# Edits to an antibody Fv directed at a Ferrovum ExbD/TolR family protein

The target was an ExbD/TolR family protein from Ferrovum, possibly a single domain of it.

Target sequence: TGVASKMPKSSTTTALEPPKVLVNVDDEGDITVEGQKLTAEALTVRLKAQGDPDKVVVTIAGEKTTSLQSMMKVMDACRQAGIAQIGLAAHATEEAH

Starting antibody Fv: VH: QVQLQQSGAELARPGASVKLSCKASGYTFTLSMINWVKQRTGQGLEWIGEIIPILGTTYYNEKFKGKATLTADKSSSTAYMQLSSLTSEDSAVYFCTRLDYDFEPPSFAIDYWGQGTLVTVSA VL: QAVVTQESALTTSPGETVTLTCRSSTGAVGGRHYANWVQEKPDHLFTGLIGGTSNRIPGVPARFSGSLIGDKAALTITGAQTEDEAIYFCALISGFRSVFGGGTKLTVL

The predicted pose of the binder on its target:
Amino acid sequence: TGVASKMPKSSTTTALEPPKVLVNVDDEGDITVEGQKLTAEALTVRLKAQGDPDKVVVTIAGEKTTSLQSMMKVMDACRQAGIAQIGLAAHATEEAH
Amino acid sequence: QVQLQQSGAELARPGASVKLSCKASGYTFTLSMINWVKQRTGQGLEWIGEIIPILGTTYYNEKFKGKATLTADKSSSTAYMQLSSLTSEDSAVYFCTRLDYDFEPPSFAIDYWGQGTLVTVSA
Amino acid sequence: QAVVTQESALTTSPGETVTLTCRSSTGAVGGRHYANWVQEKPDHLFTGLIGGTSNRIPGVPARFSGSLIGDKAALTITGAQTEDEAIYFCALISGFRSVFGGGTKLTVL
């Protein structure tokens, strides 16, 4: 996947990599995780169920034409779940909004 | 240059309401969040809450729920905070701040502050 | 609720290096927090210094740096100057919540 390369990593940890959740947002604002379409509210619930929010890493993958509003809505849903580590997918290396 | 210009001092009586404004310039208002902070004389800072202008979403410190109401007007790049049912405990300087989010590396920064608005509540 | 604790006061001299720290009651300051440092000078003049734990805000002098030291966030002033005499607040951001520390009064003699 092209998204994990921009995520912060704990360089002092010898344990397994932290859990990663890839959240896809298309240009219509539809949110999917592992192929399942979710509302922003359902995304928050799903992220709370991932376990310790301090150890969950979320990567948000938008498309070139995904609106700022859609990206901010997903970022906000992650914040509501208490997720601290929220990154942008690798296609942000192309042309970001 | 980023600037947050706050409205002038308020003198109010107990039980009244006041509405403070925070006009943003020098950046795209909808790309960041606005937070509000209270400072009583000789005391530290208390976070009141946040508004996300592009979404209209608000978050409040539990201590200020029912006391503060945050709104924003995207067309004028202005955030507002209404304080209701004022008491002497509400006498303070109130600041708006910009909370900026960056994806690379992921971070939240309280980077720019308004000049503060003094609210004095006296009988 | 989380309590953010800072030294109440520190004294340094011009040219010296001083480090201010910021601790959370809920555990180590780290990947769960975005530590911020803000300077207050008289009359309620607040200036953001550091965001995202280590990112210097544009226009802030290079002598200010942010880091993690052990389980705390830290603000280091390398080569303190007399104009650095001020109150320094730490703010820890976790999720949508921000919690301010009590502030450290830095005296430069």

The site comprised a helical surface from L68 to Q80, a strand from Q85 to L88, and loop residues including D52, P53, D54 and A84. All structures and binding outcomes described here were computed, not measured.

Binder residues are marked HC (heavy chain) or LC (light chain), and unmarked residues belong to the target. Numbering is sequential along each chain and follows no antibody scheme. Each candidate was made from, and compared with, the best design so far.

## HC E50->V and LC Y34->K

Combining HC E50->V with LC Y34->K greatly reduced predicted binding. In the starting design, HC E50 in CDR-H2 formed a salt bridge with R79, and LC Y34 in CDR-L1 hydrogen-bonded to the A84 backbone. The candidate could not be placed reliably on the target, and the effects of the two edits could not be separated.

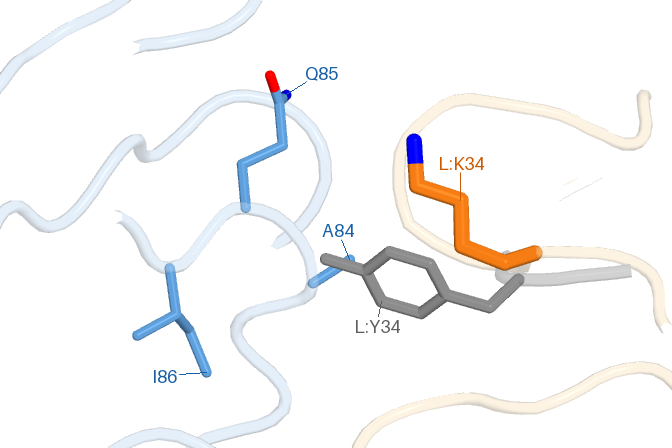
LC Y34->K overlaid on the earlier pose near A84, Q85 and I86, with the old side chain gray, the new one orange and target residues blue. Only one of the repeated predictions is pictured each time, with dashes for its possible hydrogen bonds; the text counts only contacts that most of the models share.

## LC G31->L

LC G31->L, in CDR-L1, was expected to enhance affinity and was carried forward. The glycine had only grazed A84 and Q85, whereas the leucine made a backbone hydrogen bond to D54. Neighboring LC R32 gained its own backbone bond to D54 and packed against P53. Farther away, HC L55 exchanged D76 for Q69, and LC F96 lost its packing with R79. Since the new bonds involved backbone, replacing the flexible glycine may have helped by settling the loop.

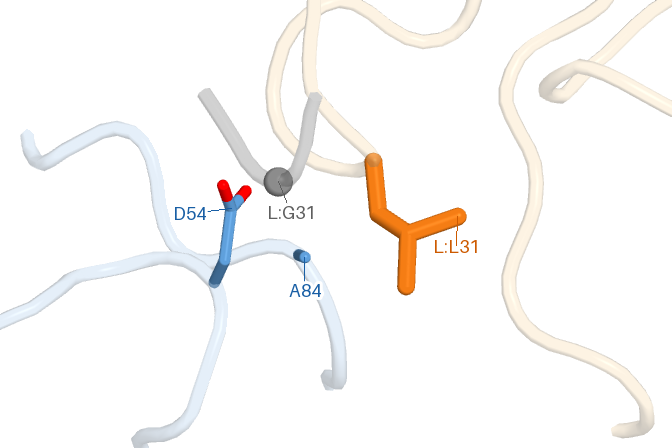
LC G31->L near D54 and A84, with the earlier binder overlaid on the new pose.

## LC Y34->L

Predicted binding improved with LC Y34->L, and the edit was retained. The tyrosine had packed against A84 and hydrogen-bonded to the backbone of I83 and A84. Leucine kept only the packing, and HC Y59 stopped packing against Q80. These losses did not explain the gain, although a smaller nonpolar side chain may have fitted more easily beside A84.

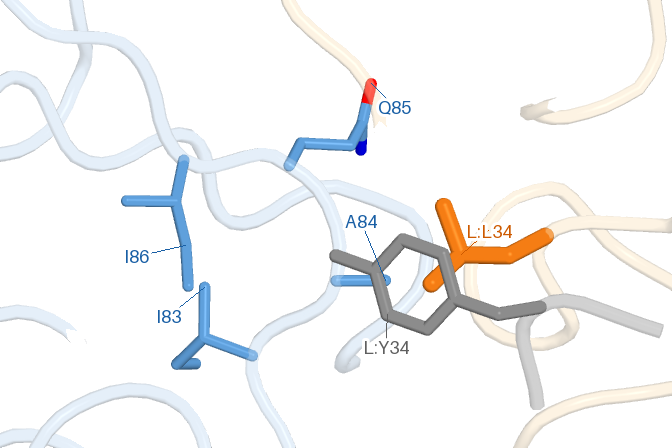
LC Y34->L beside I83, A84, Q85 and I86.

## HC I54->L

HC I54->L, in CDR-H2, left predicted binding essentially unchanged and was not adopted. Both isomers lay against L68, Q69 and M72, suggesting that this patch accepted either branching pattern. A new backbone hydrogen bond between HC Y101 and K6 brought no evident benefit.

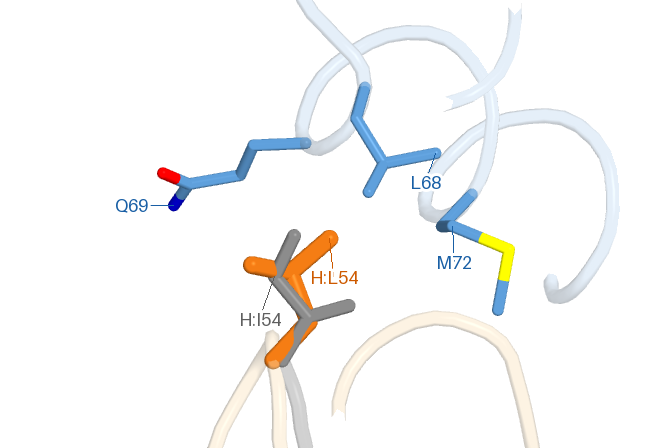
HC I54->L beside L68, Q69 and M72.

## LC I93->Q

The predicted effect of LC I93->Q, in CDR-L3, was negative. The isoleucine had no persistent target contact, and the glutamine only brushed A84. However, LC L31 and LC R32 lost their backbone bonds to D54, and LC R32 no longer packed against P53. The isoleucine may therefore have supported CDR-L1 from within the antibody.

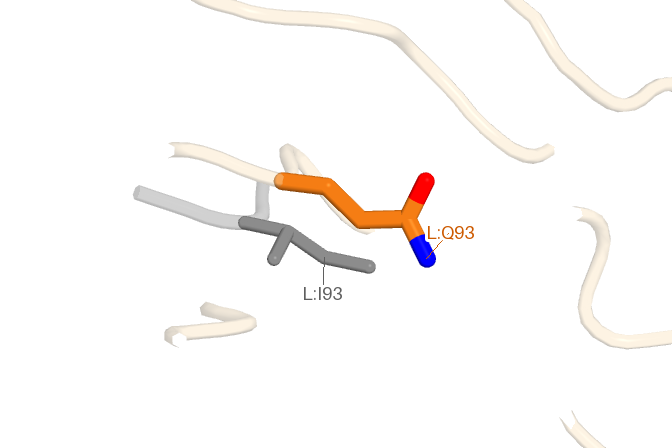
Close-up of LC I93->Q.

## HC E50->I

HC E50->I was expected to give a much weaker binder. The salt bridge with R79 disappeared, isoleucine found no lasting partner on the target, and the antibody took up a different pose. The charge pair probably helped orient the binder, a role that a nonpolar side chain could not fill.

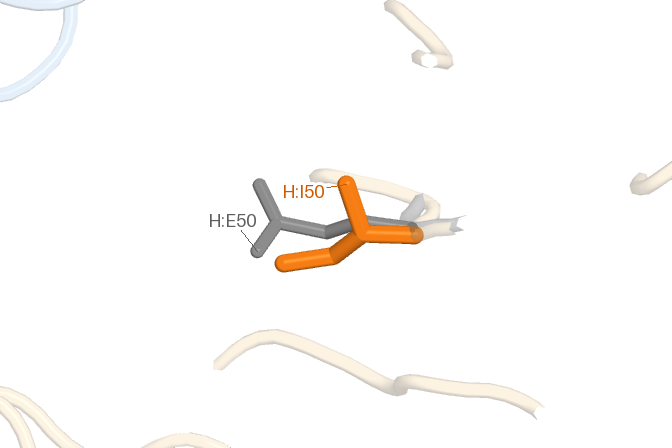
HC E50->I, with the earlier binder overlaid on the new pose.

## HC L55->F and LC R32->E

Together, HC L55->F and LC R32->E had a strongly negative predicted effect. HC L55 in CDR-H2 had rested against Q69, M72 and K73, while LC R32 had formed salt bridges with D52 and D54. No dependable complex was obtained. Charge repulsion at the acidic loop was a plausible cause, but the bulk of phenylalanine could also have contributed.

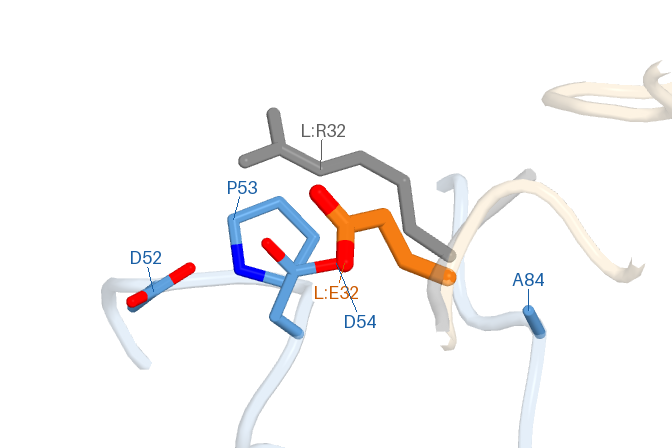
LC R32->E overlaid on the earlier pose near D52, P53, D54 and A84.

## HC D100->G

HC D100->G, in CDR-H3, was expected to reduce affinity sharply. The aspartate had formed a salt bridge with K6, whereas glycine made no stable target contact. New packing between HC M33 and M72 did not compensate. Both the lost charge and a more flexible loop may have mattered.

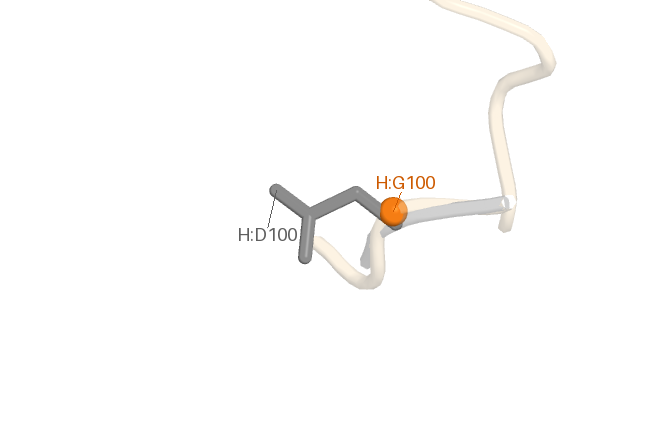
HC D100->G, with the earlier binder overlaid on the new pose.

## LC R32->D

With LC R32->D, predicted binding was greatly reduced. The edit removed the arginine that had paired with D52 and D54 and packed against P53, and no reliable binding arrangement emerged. An acidic residue here was thus damaging on its own, probably because it faced the target's aspartates.

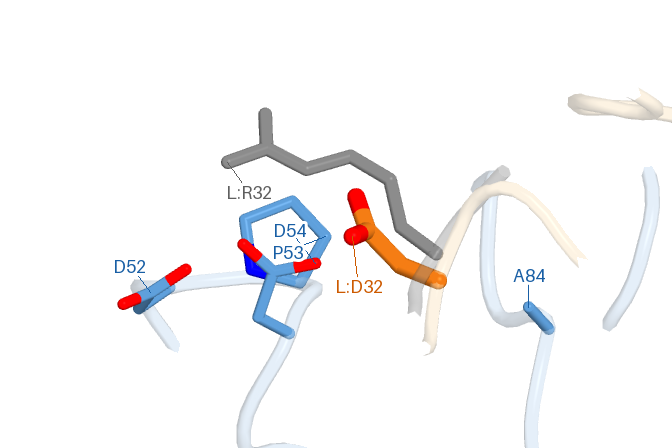
LC R32->D overlaid on the earlier pose near D52, P53, D54 and A84.

## LC G95->W

The candidate carrying LC G95->W, in CDR-L3, was expected to be a far weaker binder. Glycine had scarcely reached R79, while tryptophan packed against R79 and Q80 and hydrogen-bonded to the Q80 backbone. The added contacts did not account for the result. The loop may have needed the small size or backbone freedom of glycine.

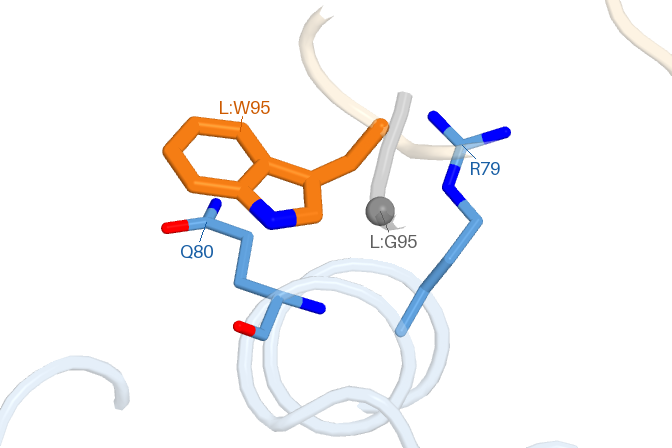
LC G95->W near R79 and Q80, with the earlier binder overlaid on the new pose.

## HC M33->F and LC F96->W

The predicted effect of HC M33->F with LC F96->W was positive, and both edits were kept. In CDR-H1, methionine had made only glancing contact with M72 and R79, whereas phenylalanine packed against both. In CDR-L3, tryptophan met Q80 as its predecessor had. An aromatic face suits methionine and arginine side chains, which could explain a contribution from HC F33, but neither edit was tested alone.

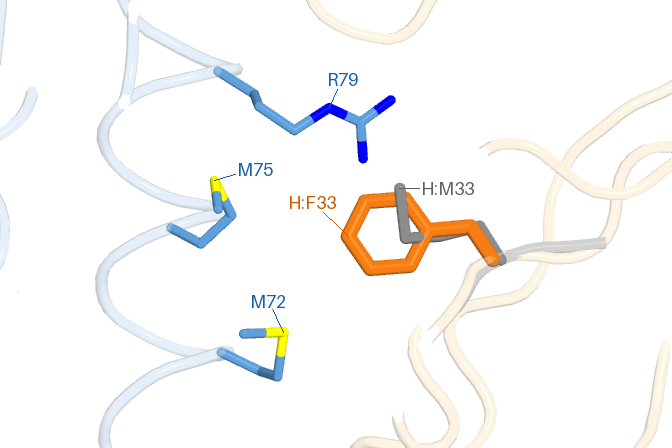
HC M33->F beside M72, M75 and R79.

## HC F33->I

HC F33->I reduced predicted binding. Packing against M72 and R79 gave way to marginal contact with M75 and R79, and LC W96 lost its packing with Q80. Hydrophobicity alone appeared insufficient, as the shorter, branched side chain lacked the reach and flat surface of the ring.

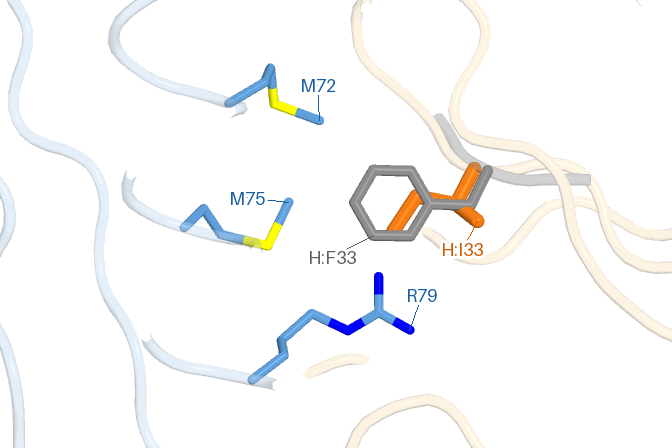
HC F33->I beside M72, M75 and R79.

## HC I52->L

A large reduction in affinity was predicted for HC I52->L, in CDR-H2. Isoleucine had packed against D76, but leucine met M72 instead. HC L55 lost its own contact with M72, while HC S32 gained a hydrogen bond to K6. Side-chain shape seemed to matter much more here than at HC I54.

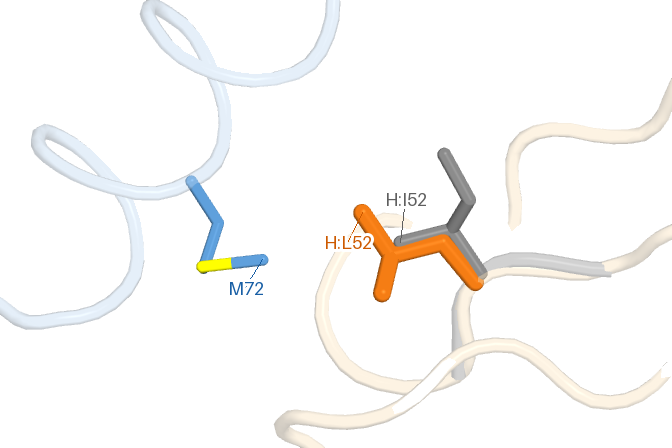
HC I52->L near M72, with the earlier binder overlaid on the new pose.

## HC F33->N and LC W96->E

Pairing HC F33->N with LC W96->E was expected to reduce affinity substantially. Asparagine only skimmed M72 and R79, and glutamate replaced packing against Q80 with a backbone hydrogen bond. The pose shifted, with HC L55 losing M72 and HC Y101 losing L88. Loss of aromatic surface was a likely cause, although the share of each edit was unresolved.

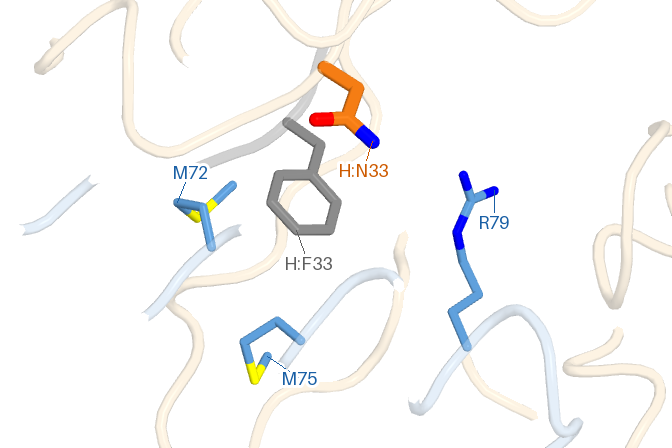
HC F33->N beside M72, M75 and R79.

## HC I52->E

For HC I52->E, the predicted effect was strongly negative. Like leucine, glutamate contacted M72 instead of D76. Packing was also lost between HC F33 and M72 and between HC Y59 and D76. Repulsion from D76 may have contributed, but the leucine result pointed to loss of the isoleucine's fit as the shared cause.

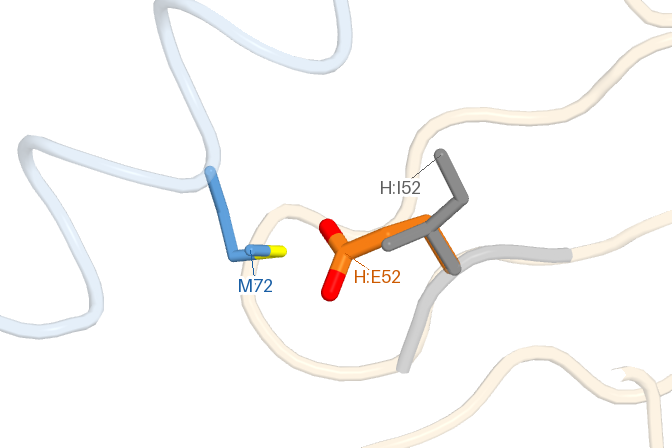
HC I52->E near M72, with the earlier binder overlaid on the new pose.

## HC L55->N

HC L55->N was expected to make a far weaker binder. Leucine had covered M72 and parts of Q69 and K73, and with asparagine the antibody's position on the target became uncertain. The two side chains are similar in size, suggesting that this position needed nonpolar character.

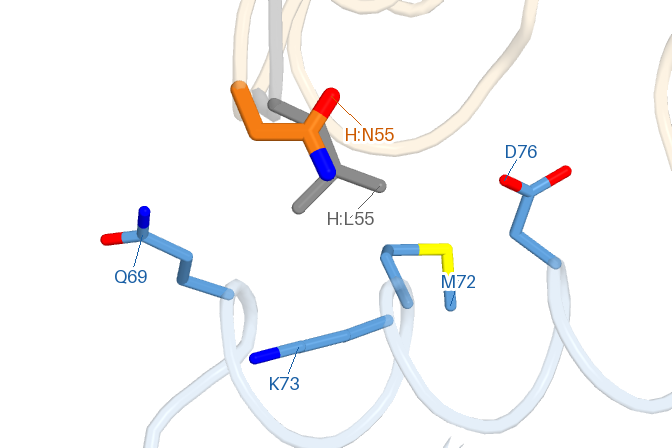
HC L55->N overlaid on the earlier pose near Q69, M72, K73 and D76.

## LC L31->G and LC W96->F

Restoring two starting residues through LC L31->G and LC W96->F reduced predicted binding. Glycine lost the backbone bond to D54, and LC R32 lost its salt bridge with D52, while phenylalanine still packed against Q80. This agreed with the earlier benefit of LC L31, although a contribution from LC W96 could not be excluded.

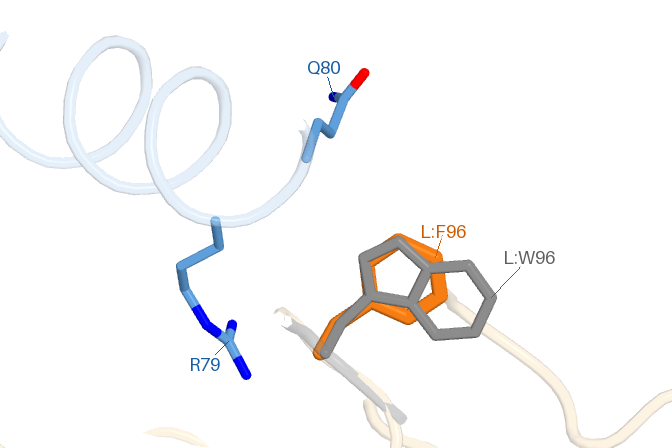
LC W96->F near R79 and Q80, with the earlier binder overlaid on the new pose.

## HC P106->M

HC P106->M, in CDR-H3, had a negative predicted effect. Proline had lain against I86 and G87, whereas methionine packed against M75 and I86 and formed a main-chain hydrogen bond with I86. HC F103 replaced HC Y101 against L88. Meanwhile, LC L31 lost its bond to D54 and LC R32 its salt bridge with D52, so disruption at the acidic loop may have outweighed the local gains.

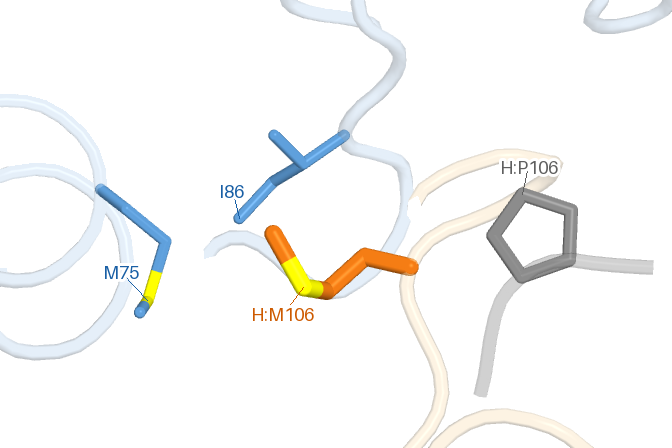
HC P106->M near M75 and I86, with the earlier binder overlaid on the new pose.

## Final design: HC M33->F, LC G31->L, LC Y34->L and LC F96->W

The best design overall carried these four edits. It was expected to be a much stronger binder than the starting Fv, and its interface was modelled with confidence.

Final sequence: VH: QVQLQQSGAELARPGASVKLSCKASGYTFTLSFINWVKQRTGQGLEWIGEIIPILGTTYYNEKFKGKATLTADKSSSTAYMQLSSLTSEDSAVYFCTRLDYDFEPPSFAIDYWGQGTLVTVSA VL: QAVVTQESALTTSPGETVTLTCRSSTGAVGLRHLANWVQEKPDHLFTGLIGGTSNRIPGVPARFSGSLIGDKAALTITGAQTEDEAIYFCALISGWRSVFGGGTKLTVL

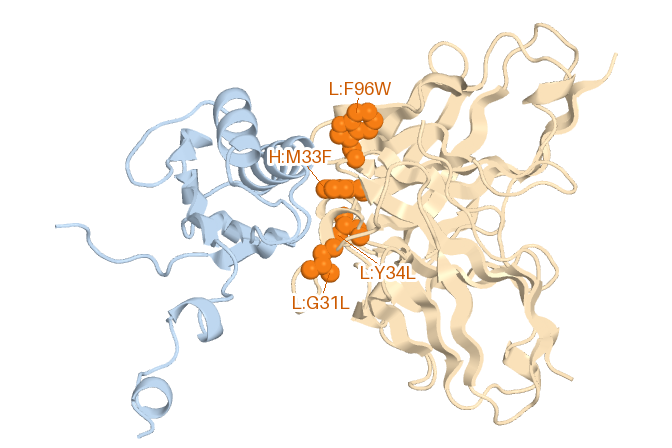
The final complex, with the target pale blue, the binder pale orange and side chains that differ from the start as orange spheres.

## What the predictions favored

Along the helix, the predictions favored nonpolar packing around a salt bridge from HC E50 to R79. This meant an aromatic HC F33 against M72 and R79, isoleucine at HC position 52 against D76, and HC L55 across Q69, M72 and K73. HC position 54 accepted isoleucine or leucine. LC W96 lay against Q80, although its advantage over phenylalanine was not isolated.

At the acidic loop, they favored a positive LC R32 facing D52 and D54, with leucine rather than glycine at LC position 31. Near the strand, LC L34 was preferred to tyrosine and HC P106 to methionine. HC L31, HC Y59, HC Y101 and HC F108 also formed the interface but were never varied.

The predictions argued against removing the charge of HC E50 or HC D100, placing an acid at LC position 32, or adding bulk at LC G95. They also disfavored polar replacements for HC I52, HC L55 and LC I93. Additional local contacts did not by themselves improve predicted binding.